Q: A tyrosine on one of the target's strands lies against the antibody's light chain. What are the molecules?

A: The target is phosphoribosylglycinamide formyltransferase from the Terrabacteria group, possibly a single domain, and the binder is an antibody Fv. Every structure and binding verdict here comes from computation, not experiment.

Q: The target sequence is: MSVRTSIKTLLLQENMTLTELAKIATETTGKQYTVDSLSRKLQNETMKFNEAEMLIKCIGYKINFEKTDKF

The starting Fv is: VH: QVQLVQSGSEVKKPGASVKVSCKASGYIFGDSRISWVRQAPGQGLEWMGWIKPSNGATKYGNNLQGRVTVTTDTSTATAYMEVRSLTSDDTAVYYCARISFFDLKDNFDVWGQGTLVTVSS VL: DVVMTQSPLSLPVTLGQPASISCRSSQSSVFPGIVAPNNWFQQRPGQSPRRLIYKDDIRDSGVPDRFSGSGSGTTFTLKISRVEAEDVGIYYCMQNVLGPLTFGQGTKVEIK

Folding the sequences together gives this model.
């Protein structure tokens, strides 16, 4: 599952637009986010992990790491 | 100060409808969602649905879809919840609550005082 | 639908002693490793619910520091370090996963 698909699916489930996500992300980080900049990052799959984690938190979720059972 | 003030208690007969109001103050009404939750006597909390005042989008709980309609009047900063075709099983306290959009991005930070709806059989 | 299962459903406690309430979600999200945070609410007798903890572990304004929350995966815990008489009531967990908001069944805390 790609970062693009994950974020788009969460936005749909929360009924949150890219415009709203951009507004929340701008207010949370102090960096300018726009619909165009987010759309390009999601389309090109160029997003770094820290930025993806920040956006997932802006949608109302968090990333939970679980240890894989190797034995 | 953020407040949600609900309309007064109501007594209804089976088959009637009820419409409960929830007036918001102390914040920009379009910046959050209003959710409705009910609690039958001695029972837990049951989510009924929410409305997003900025665009009118709604989502409903599975058990009540079809009988419940939520609406808003942005000019008065008021949310409404209507339950049609009431039965005695709809006797409950009905709460509105805010789903915060900014600052907290969180759910149910402010609750209304509750509205008792009694459906006499 | 997501099911939130609380344990225990009834919790008699002695004043001054700790209390712990568990909540488990049947589902975390559509994606492994992406989870919705949990909230905790208190409902004192005859009152509206009041938010205690949000985003798993953040106390709401005015909530005493004897309340704490934690979460890992689909399991969430509310702890009261020293129960006081004013803590009597019903406690609910709630998670917003896959659209519908879902409350646990409630845990009734009472002084024995």
């Amino acid at each position: 599952m790609s970062v693009r698909t994950s974020i788009k699916t969460l936005l749909l489930q929360e009924n949150m637009t890219l415009t709203e996500l951009a507004k929340i992300a701008t207010e949370t980080t102090g960096k300018q986010y726009t619909v165009d900049s987010l759309s390009r990052k999601l389309q090109n799959e160029t997003m770094k992990f820290n930025e993806a984690e920040m956006l997932i938190k802006c949608i109302g979720y968090k990333i939970n790491f679980e240890k894989t059972d190797k034995f | 100060q953020v407040q949600l003030v609900q309309s007064g208690s109501e007594v209804k007969k089976p088959g009637a409808s009820v419409k409960v109001s929830c007036k918001a103050s102390g914040y920009i009404f379009g910046d959050s969602r209003i959710s409705w939750v009910r609690q039958a006597p001695g029972q837990g909390l049951e989510w009924m649905g929410w409305i997003k005042p900025s665009n009118g989008a709604t989502k409903y709980g599975n058990n009540l879809q079809g009988r419940v309609t939520v609406t808003t009047d942005t000019s008065t900063a008021t949310a409404y919840m209507e339950v049609r075709s009431l039965t005695s099983d709809d006797t409950a306290v009905y709460y509105c609550a805010r789903i915060s959009f900014f600052d907290l991005k969180d759910n149910f930070d402010v609750w209304g005082q509750g509205t008792l709806v009694t459906v006499s059989s | 639908d997501v099911v939130m299962t609380q344990s225990p459903l009834s919790l008699p406690v002695t004043l001054g002693q700790p209390a712990s309430i568990s909540c488990r979600s049947s589902q975390s999200s559509v994606f492994p490793g992406i989870v919705a945070p949990n909230n905790w609410f208190q409902q004192r007798p005859g009152q509206s619910p009041r938010r205690l903890i949000y985003k798993d572990d953040i106390r709401d304004s005015g909530v005493p520091d004897r309340f704490s929350g934690s979460g890992s995966g689909t399991t969430f815990t509310l702890k009261i370090s020293r129960v006081e008489a004013e803590d009597v009531g019903i406690y609910y967990c709630m998670q917003n996963v896959l659209g519908p908001l879902t409350f646990g069944q409630g845990t009734k805390v009472e002084i024995k």

How do they meet?

A: Light Ile34 and Ala36 rest on that tyrosine, target Tyr61, while light Gly33 and Val35 pair with the neighbouring backbone. The heavy chain contacts residues between target Glu14 and Glu27. Numbering is sequential along each chain, and binder residues are labelled heavy or light.

Q: The first round makes light Phe31→Asn and Gly33→Arg. The phenylalanine covers target Met1, Ser6, Thr9 and Leu10, and the glycine shares a backbone hydrogen bond with target Asn64. What happens?

A: Predicted affinity is far lower, and no reliable pose emerges. Losing nonpolar packing or adding a bulky charge could each be responsible. The start remains the incumbent, the best design so far.

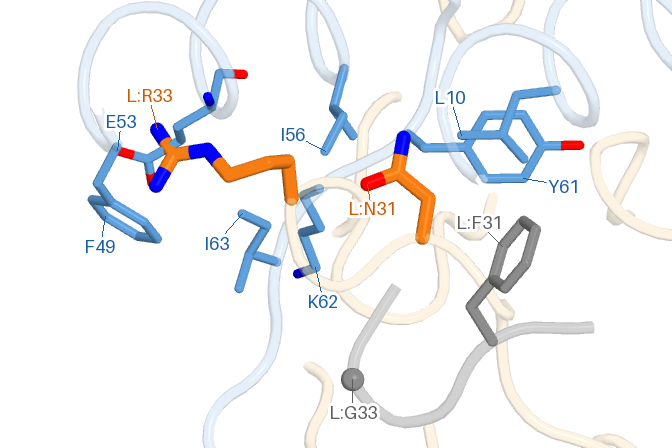
Light Phe31→Asn and Gly33→Arg are overlaid on the starting pose near target Leu10 and Tyr61, with old side chains gray, new ones orange and target residues blue. The close-ups each come from a single predicted structure, whose polar contacts are dashed; the discussion ignores those that don't recur across predictions.

Q: What about light Phe31→Tyr and Gly33→Asn, at the same positions?

A: Predicted binding is essentially unchanged, so the incumbent stays. The tyrosine lies against target Met1, Ser6 and Thr9, hydrogen-bonding to Thr9 but losing Leu10. The asparagine keeps the backbone pairing and adds a bond to target Asn64's backbone. Polar gains may offset lost packing.

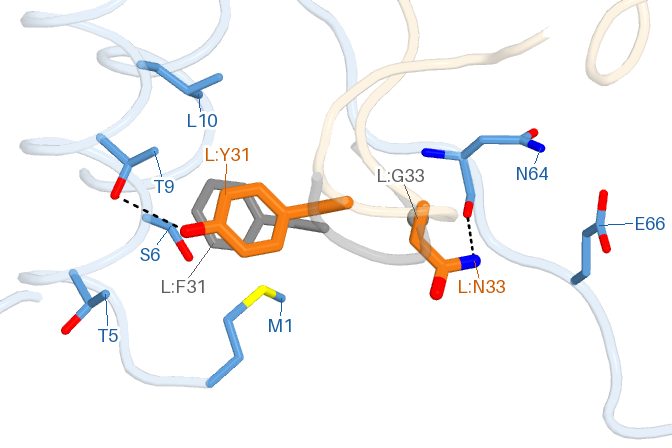
Light Phe31→Tyr and Gly33→Asn appear with target Thr9, Leu10 and Asn64.

Q: Next, light Phe31→Thr comes with light Asp56→Tyr, replacing a salt bridge partner of target Lys62.

A: This ranks far worse, without a dependable pose. Threonine probably covers less of the target helix, and tyrosine cannot form the salt bridge, but their effects are not separated.

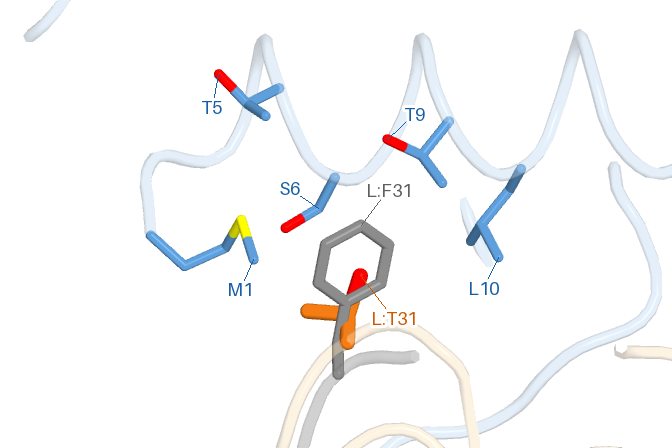
Light Phe31→Thr is shown beside target Met1, Ser6, Thr9 and Leu10.

Q: And heavy Phe102→Tyr with light Gly33→Arg and Pro37→Ala? The phenylalanine leans on target Lys23 and Glu27, and the proline grazes target Gly60 and Tyr61.

A: The predicted effect is negative and the placement uncertain. The arginine recurs from the first round, making it a suspect, though nothing isolates it.

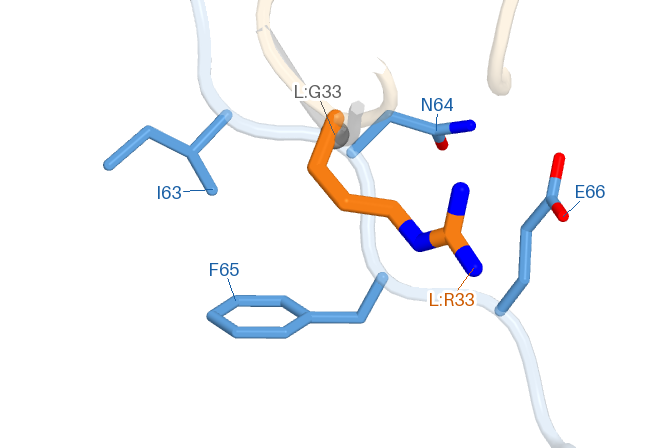
Light Gly33→Arg is drawn near target Ile63, Asn64 and Phe65.

Q: How do heavy Trp50→Ser and light Ile34→Asn fare? The tryptophan brushes target Asn15, while the isoleucine sits against target Ile56 and Tyr61.

A: Predicted binding is greatly reduced, with no trustworthy pose. An amide may suit that hydrophobic patch poorly, and removing the tryptophan could also unsettle the antibody's loops.

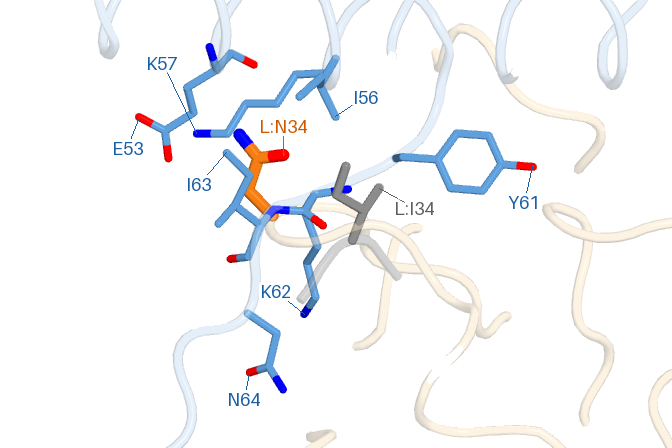
Light Ile34→Asn is superimposed on the earlier pose near target Ile56 and Tyr61.

Q: Another round combines light Ile34→Asp and Asp56→Trp with heavy Lys59→Asn, where the lysine just reaches target Gln13.

A: It ranks far worse and cannot be placed confidently. Plausible costs are a charge on the hydrophobic patch and the missing salt bridge to target Lys62.

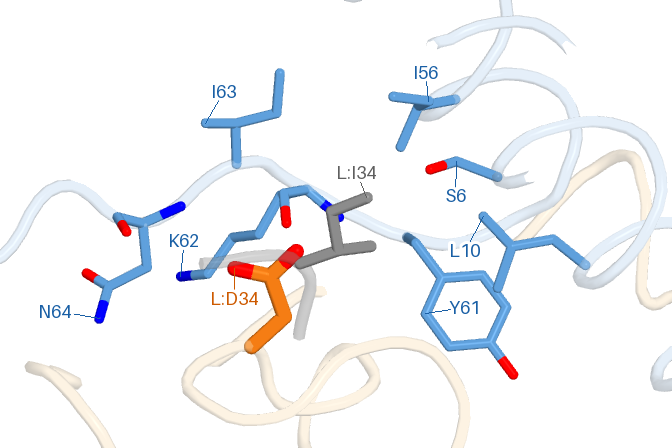
Light Ile34→Asp is overlaid on the earlier pose beside target Leu10, Ile56 and Tyr61.

Q: What of light Pro37→Phe, Val97→Leu and Leu98→Phe? All the old residues skim target Tyr61, with the proline also near target Gly60 and the leucine near target Gln13.

A: Predicted affinity is higher, and all three edits enter the incumbent. Light Phe37 spreads over target Lys57, Gly60, Tyr61 and Lys62, and light Phe98 meets target Leu10, Gln13 and Tyr61. Light Leu97 makes no lasting contact. The rings probably fill loosely occupied space, though no single edit can take the credit.

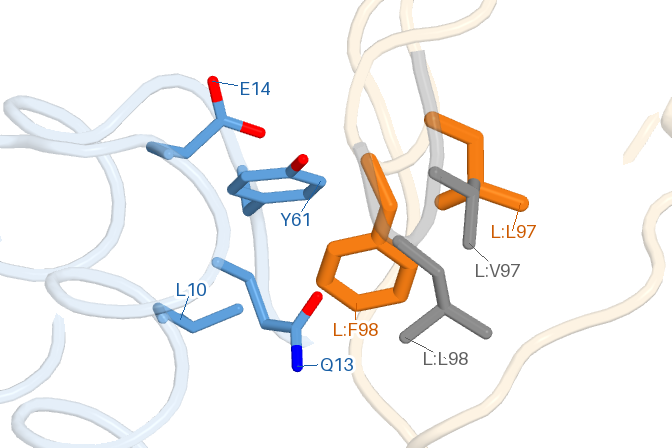
Light Leu98→Phe and Val97→Leu appear with target Leu10, Gln13 and Tyr61.

Q: Heavy Asn55 hydrogen-bonds to target Asn15. What does heavy Asn55→Asp do?

A: It leaves predicted binding about unchanged and is not kept. The aspartate only grazes target Asn15, and heavy Lys52 loses a hydrogen bond to that residue too, while packing shifts elsewhere. These bonds may contribute little overall.

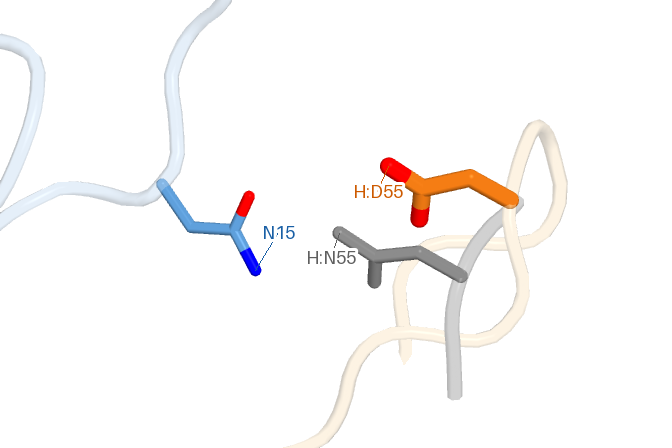
Heavy Asn55→Asp is shown with target Asn15.

Q: And light Phe31→Leu alone? In the incumbent, the ring touches target Met1, Thr9 and Leu10.

A: The predicted effect is positive, and the edit carries forward. Leucine keeps those contacts and reaches target Ser6. A branched hydrophobe may fit this helix better than a flat ring, though heavy-chain contacts also shift.

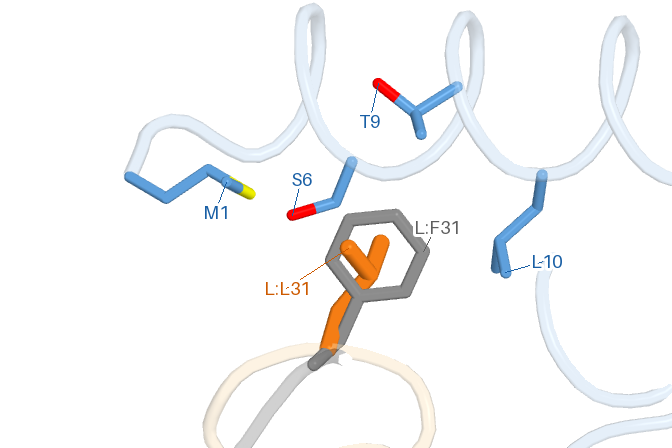
Light Phe31→Leu is drawn with target Met1, Ser6, Thr9 and Leu10.

Q: Now take light Val30→Gly, Ile34→Thr and Asp56→Glu. The valine touches target Tyr61, the isoleucine touches target Leu10, Ile56 and Tyr61, and the aspartate pairs with target Lys62.

A: Predicted affinity is much lower, and the pose is unresolved. Glutamate preserves the charge, so lost hydrophobic bulk around target Tyr61 seems the likelier cause, although the longer acid could matter.

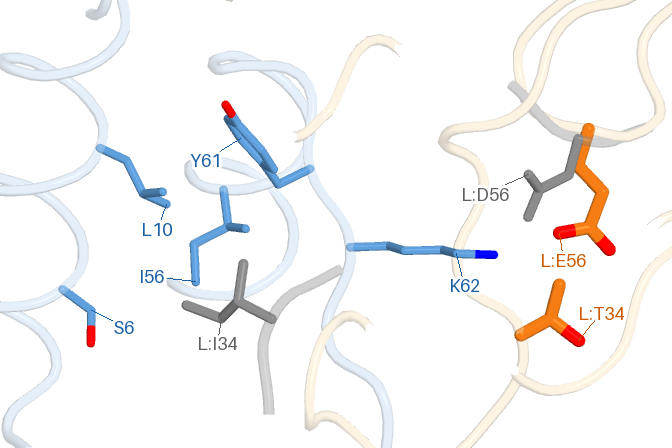
Light Ile34→Thr and Asp56→Glu are laid onto the earlier pose near target Ile56, Tyr61 and Lys62.

Q: Light Lys55 makes only glancing contact with target Lys57. How does light Lys55→Tyr compare?

A: It ranks worse than the incumbent. The tyrosine rests on target Lys57 and hydrogen-bonds to its backbone, and heavy Leu104 gains target Ile24, while heavy Lys52 loses a bond to target Asn15. The contacts do not clearly explain the decline.

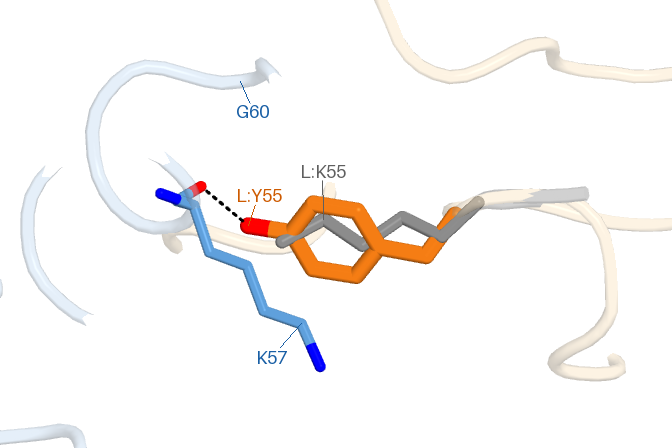
Light Lys55→Tyr appears beside target Lys57 and Gly60.

Q: Suppose light Leu31→Thr and Asp56→His, at the helix contact and salt bridge, accompany heavy Leu104→Met, whose leucine skims target Thr28 and Cys58.

A: Predicted binding is sharply reduced, with no reliable placement. This echoes the third round, again suggesting that the hydrophobe, the acid or both matter.

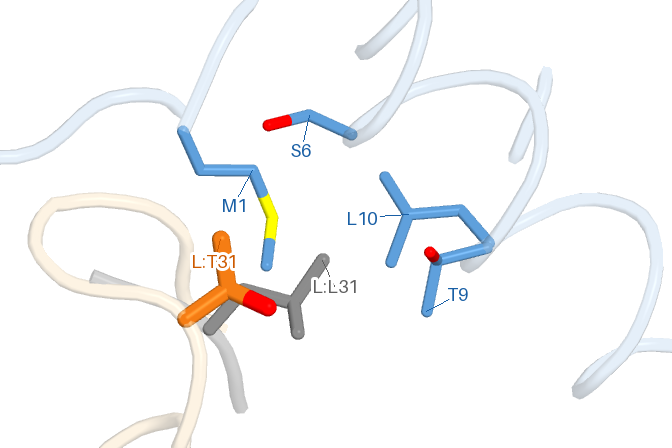
Light Leu31→Thr is shown near target Met1, Ser6, Thr9 and Leu10.

Q: What about light Gly33→Asp alone, where the backbone pairs with target Asn64?

A: The predicted effect is strongly negative, and no convincing pose appears. Similarly sized asparagine is tolerated in the second round, in a different background, so charge is a likelier problem than simply having a side chain.

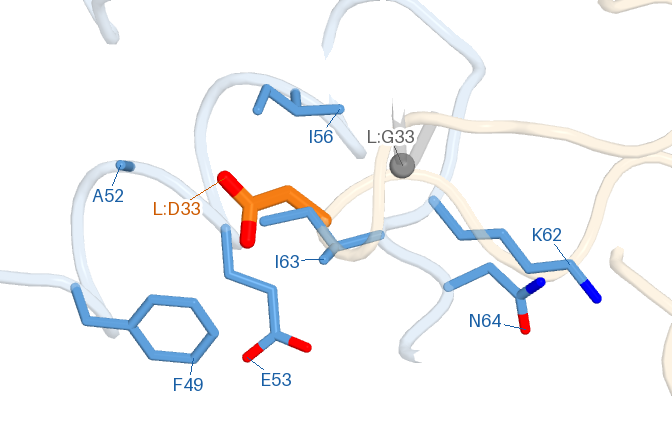
Light Gly33→Asp is overlaid on the earlier pose with target Glu53, Ile56 and Asn64.

Q: How about heavy Asn107→Tyr and light Ala36→Pro? The asparagine has no consistent target contact, and the alanine rests on target Tyr61.

A: Predicted binding is improved, and both edits join the incumbent. The proline stays on target Tyr61, the new tyrosine brushes target Glu14, and light Asn96 gains a hydrogen bond to target Tyr61. Proline may stiffen the loop favorably, but either edit could be responsible.

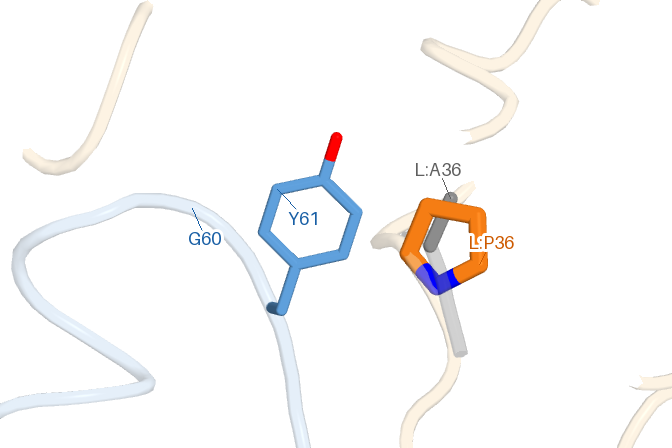
Light Ala36→Pro is drawn beside target Gly60 and Tyr61.

Q: And heavy Phe102→Tyr with light Ile34→Phe and Pro36→Glu? The heavy phenylalanine now contacts target Ile24, and both light residues contact target Tyr61.

A: The variant ranks far worse and lacks a credible pose. A ring might crowd target Tyr61, while glutamate brings charge and removes proline's constraint. The heavy edit's share is unknown.

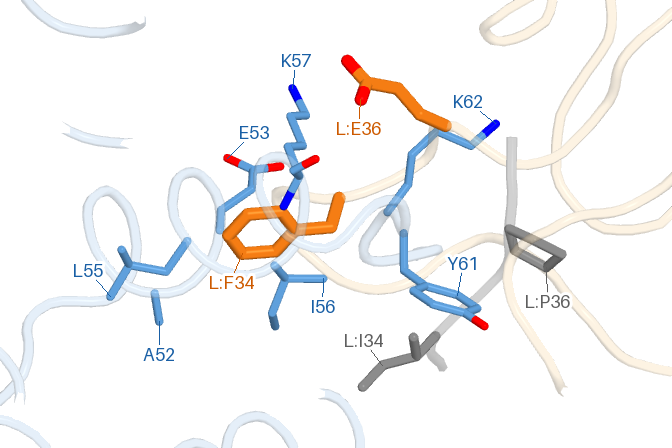
Light Ile34→Phe and Pro36→Glu are superimposed on the earlier pose near target Ile56, Lys57 and Tyr61.

Q: Which design ranks best overall?

A: The one carrying heavy Asn107→Tyr and light Phe31→Leu, Ala36→Pro, Pro37→Phe, Val97→Leu and Leu98→Phe. Its predicted affinity is far higher than the start's, and its interface is modelled confidently.

Its sequence is: VH: QVQLVQSGSEVKKPGASVKVSCKASGYIFGDSRISWVRQAPGQGLEWMGWIKPSNGATKYGNNLQGRVTVTTDTSTATAYMEVRSLTSDDTAVYYCARISFFDLKDYFDVWGQGTLVTVSS VL: DVVMTQSPLSLPVTLGQPASISCRSSQSSVLPGIVPFNNWFQQRPGQSPRRLIYKDDIRDSGVPDRFSGSGSGTTFTLKISRVEAEDVGIYYCMQNLFGPLTFGQGTKVEIK

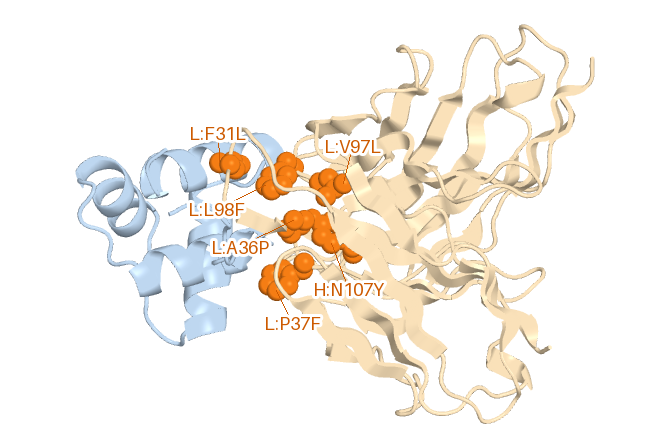
The final complex shows the target in pale blue, the binder in pale orange and the changed side chains as orange spheres.

Q: What does this target want from a binder?

A: The predictions favor nonpolar side chains around target Tyr61, supplied by light Ile34, Pro36, Phe37 and Phe98, with light Leu31 on the helix bearing target Leu10. They retain backbone pairing from light Gly33 and Val35 to target Asn64 and Lys62.

Polar contacts complete the modelled interface. Light Asp56 pairs with target Lys62, heavy Lys52 with target Glu20, and heavy Lys105 with target Glu14. Heavy Arg33 hydrogen-bonds to the backbone of target Glu14 and Asn15, and light Asn96 to target Glu14 and Tyr61.

Single edits argue against aspartate at light 33 and tyrosine at light 55. Less certainly, because the edits come in combinations, the predictions disfavor small polar residues at light 31, arginine at light 33, tyrosine at heavy 102, and replacing light Ile34 or Asp56.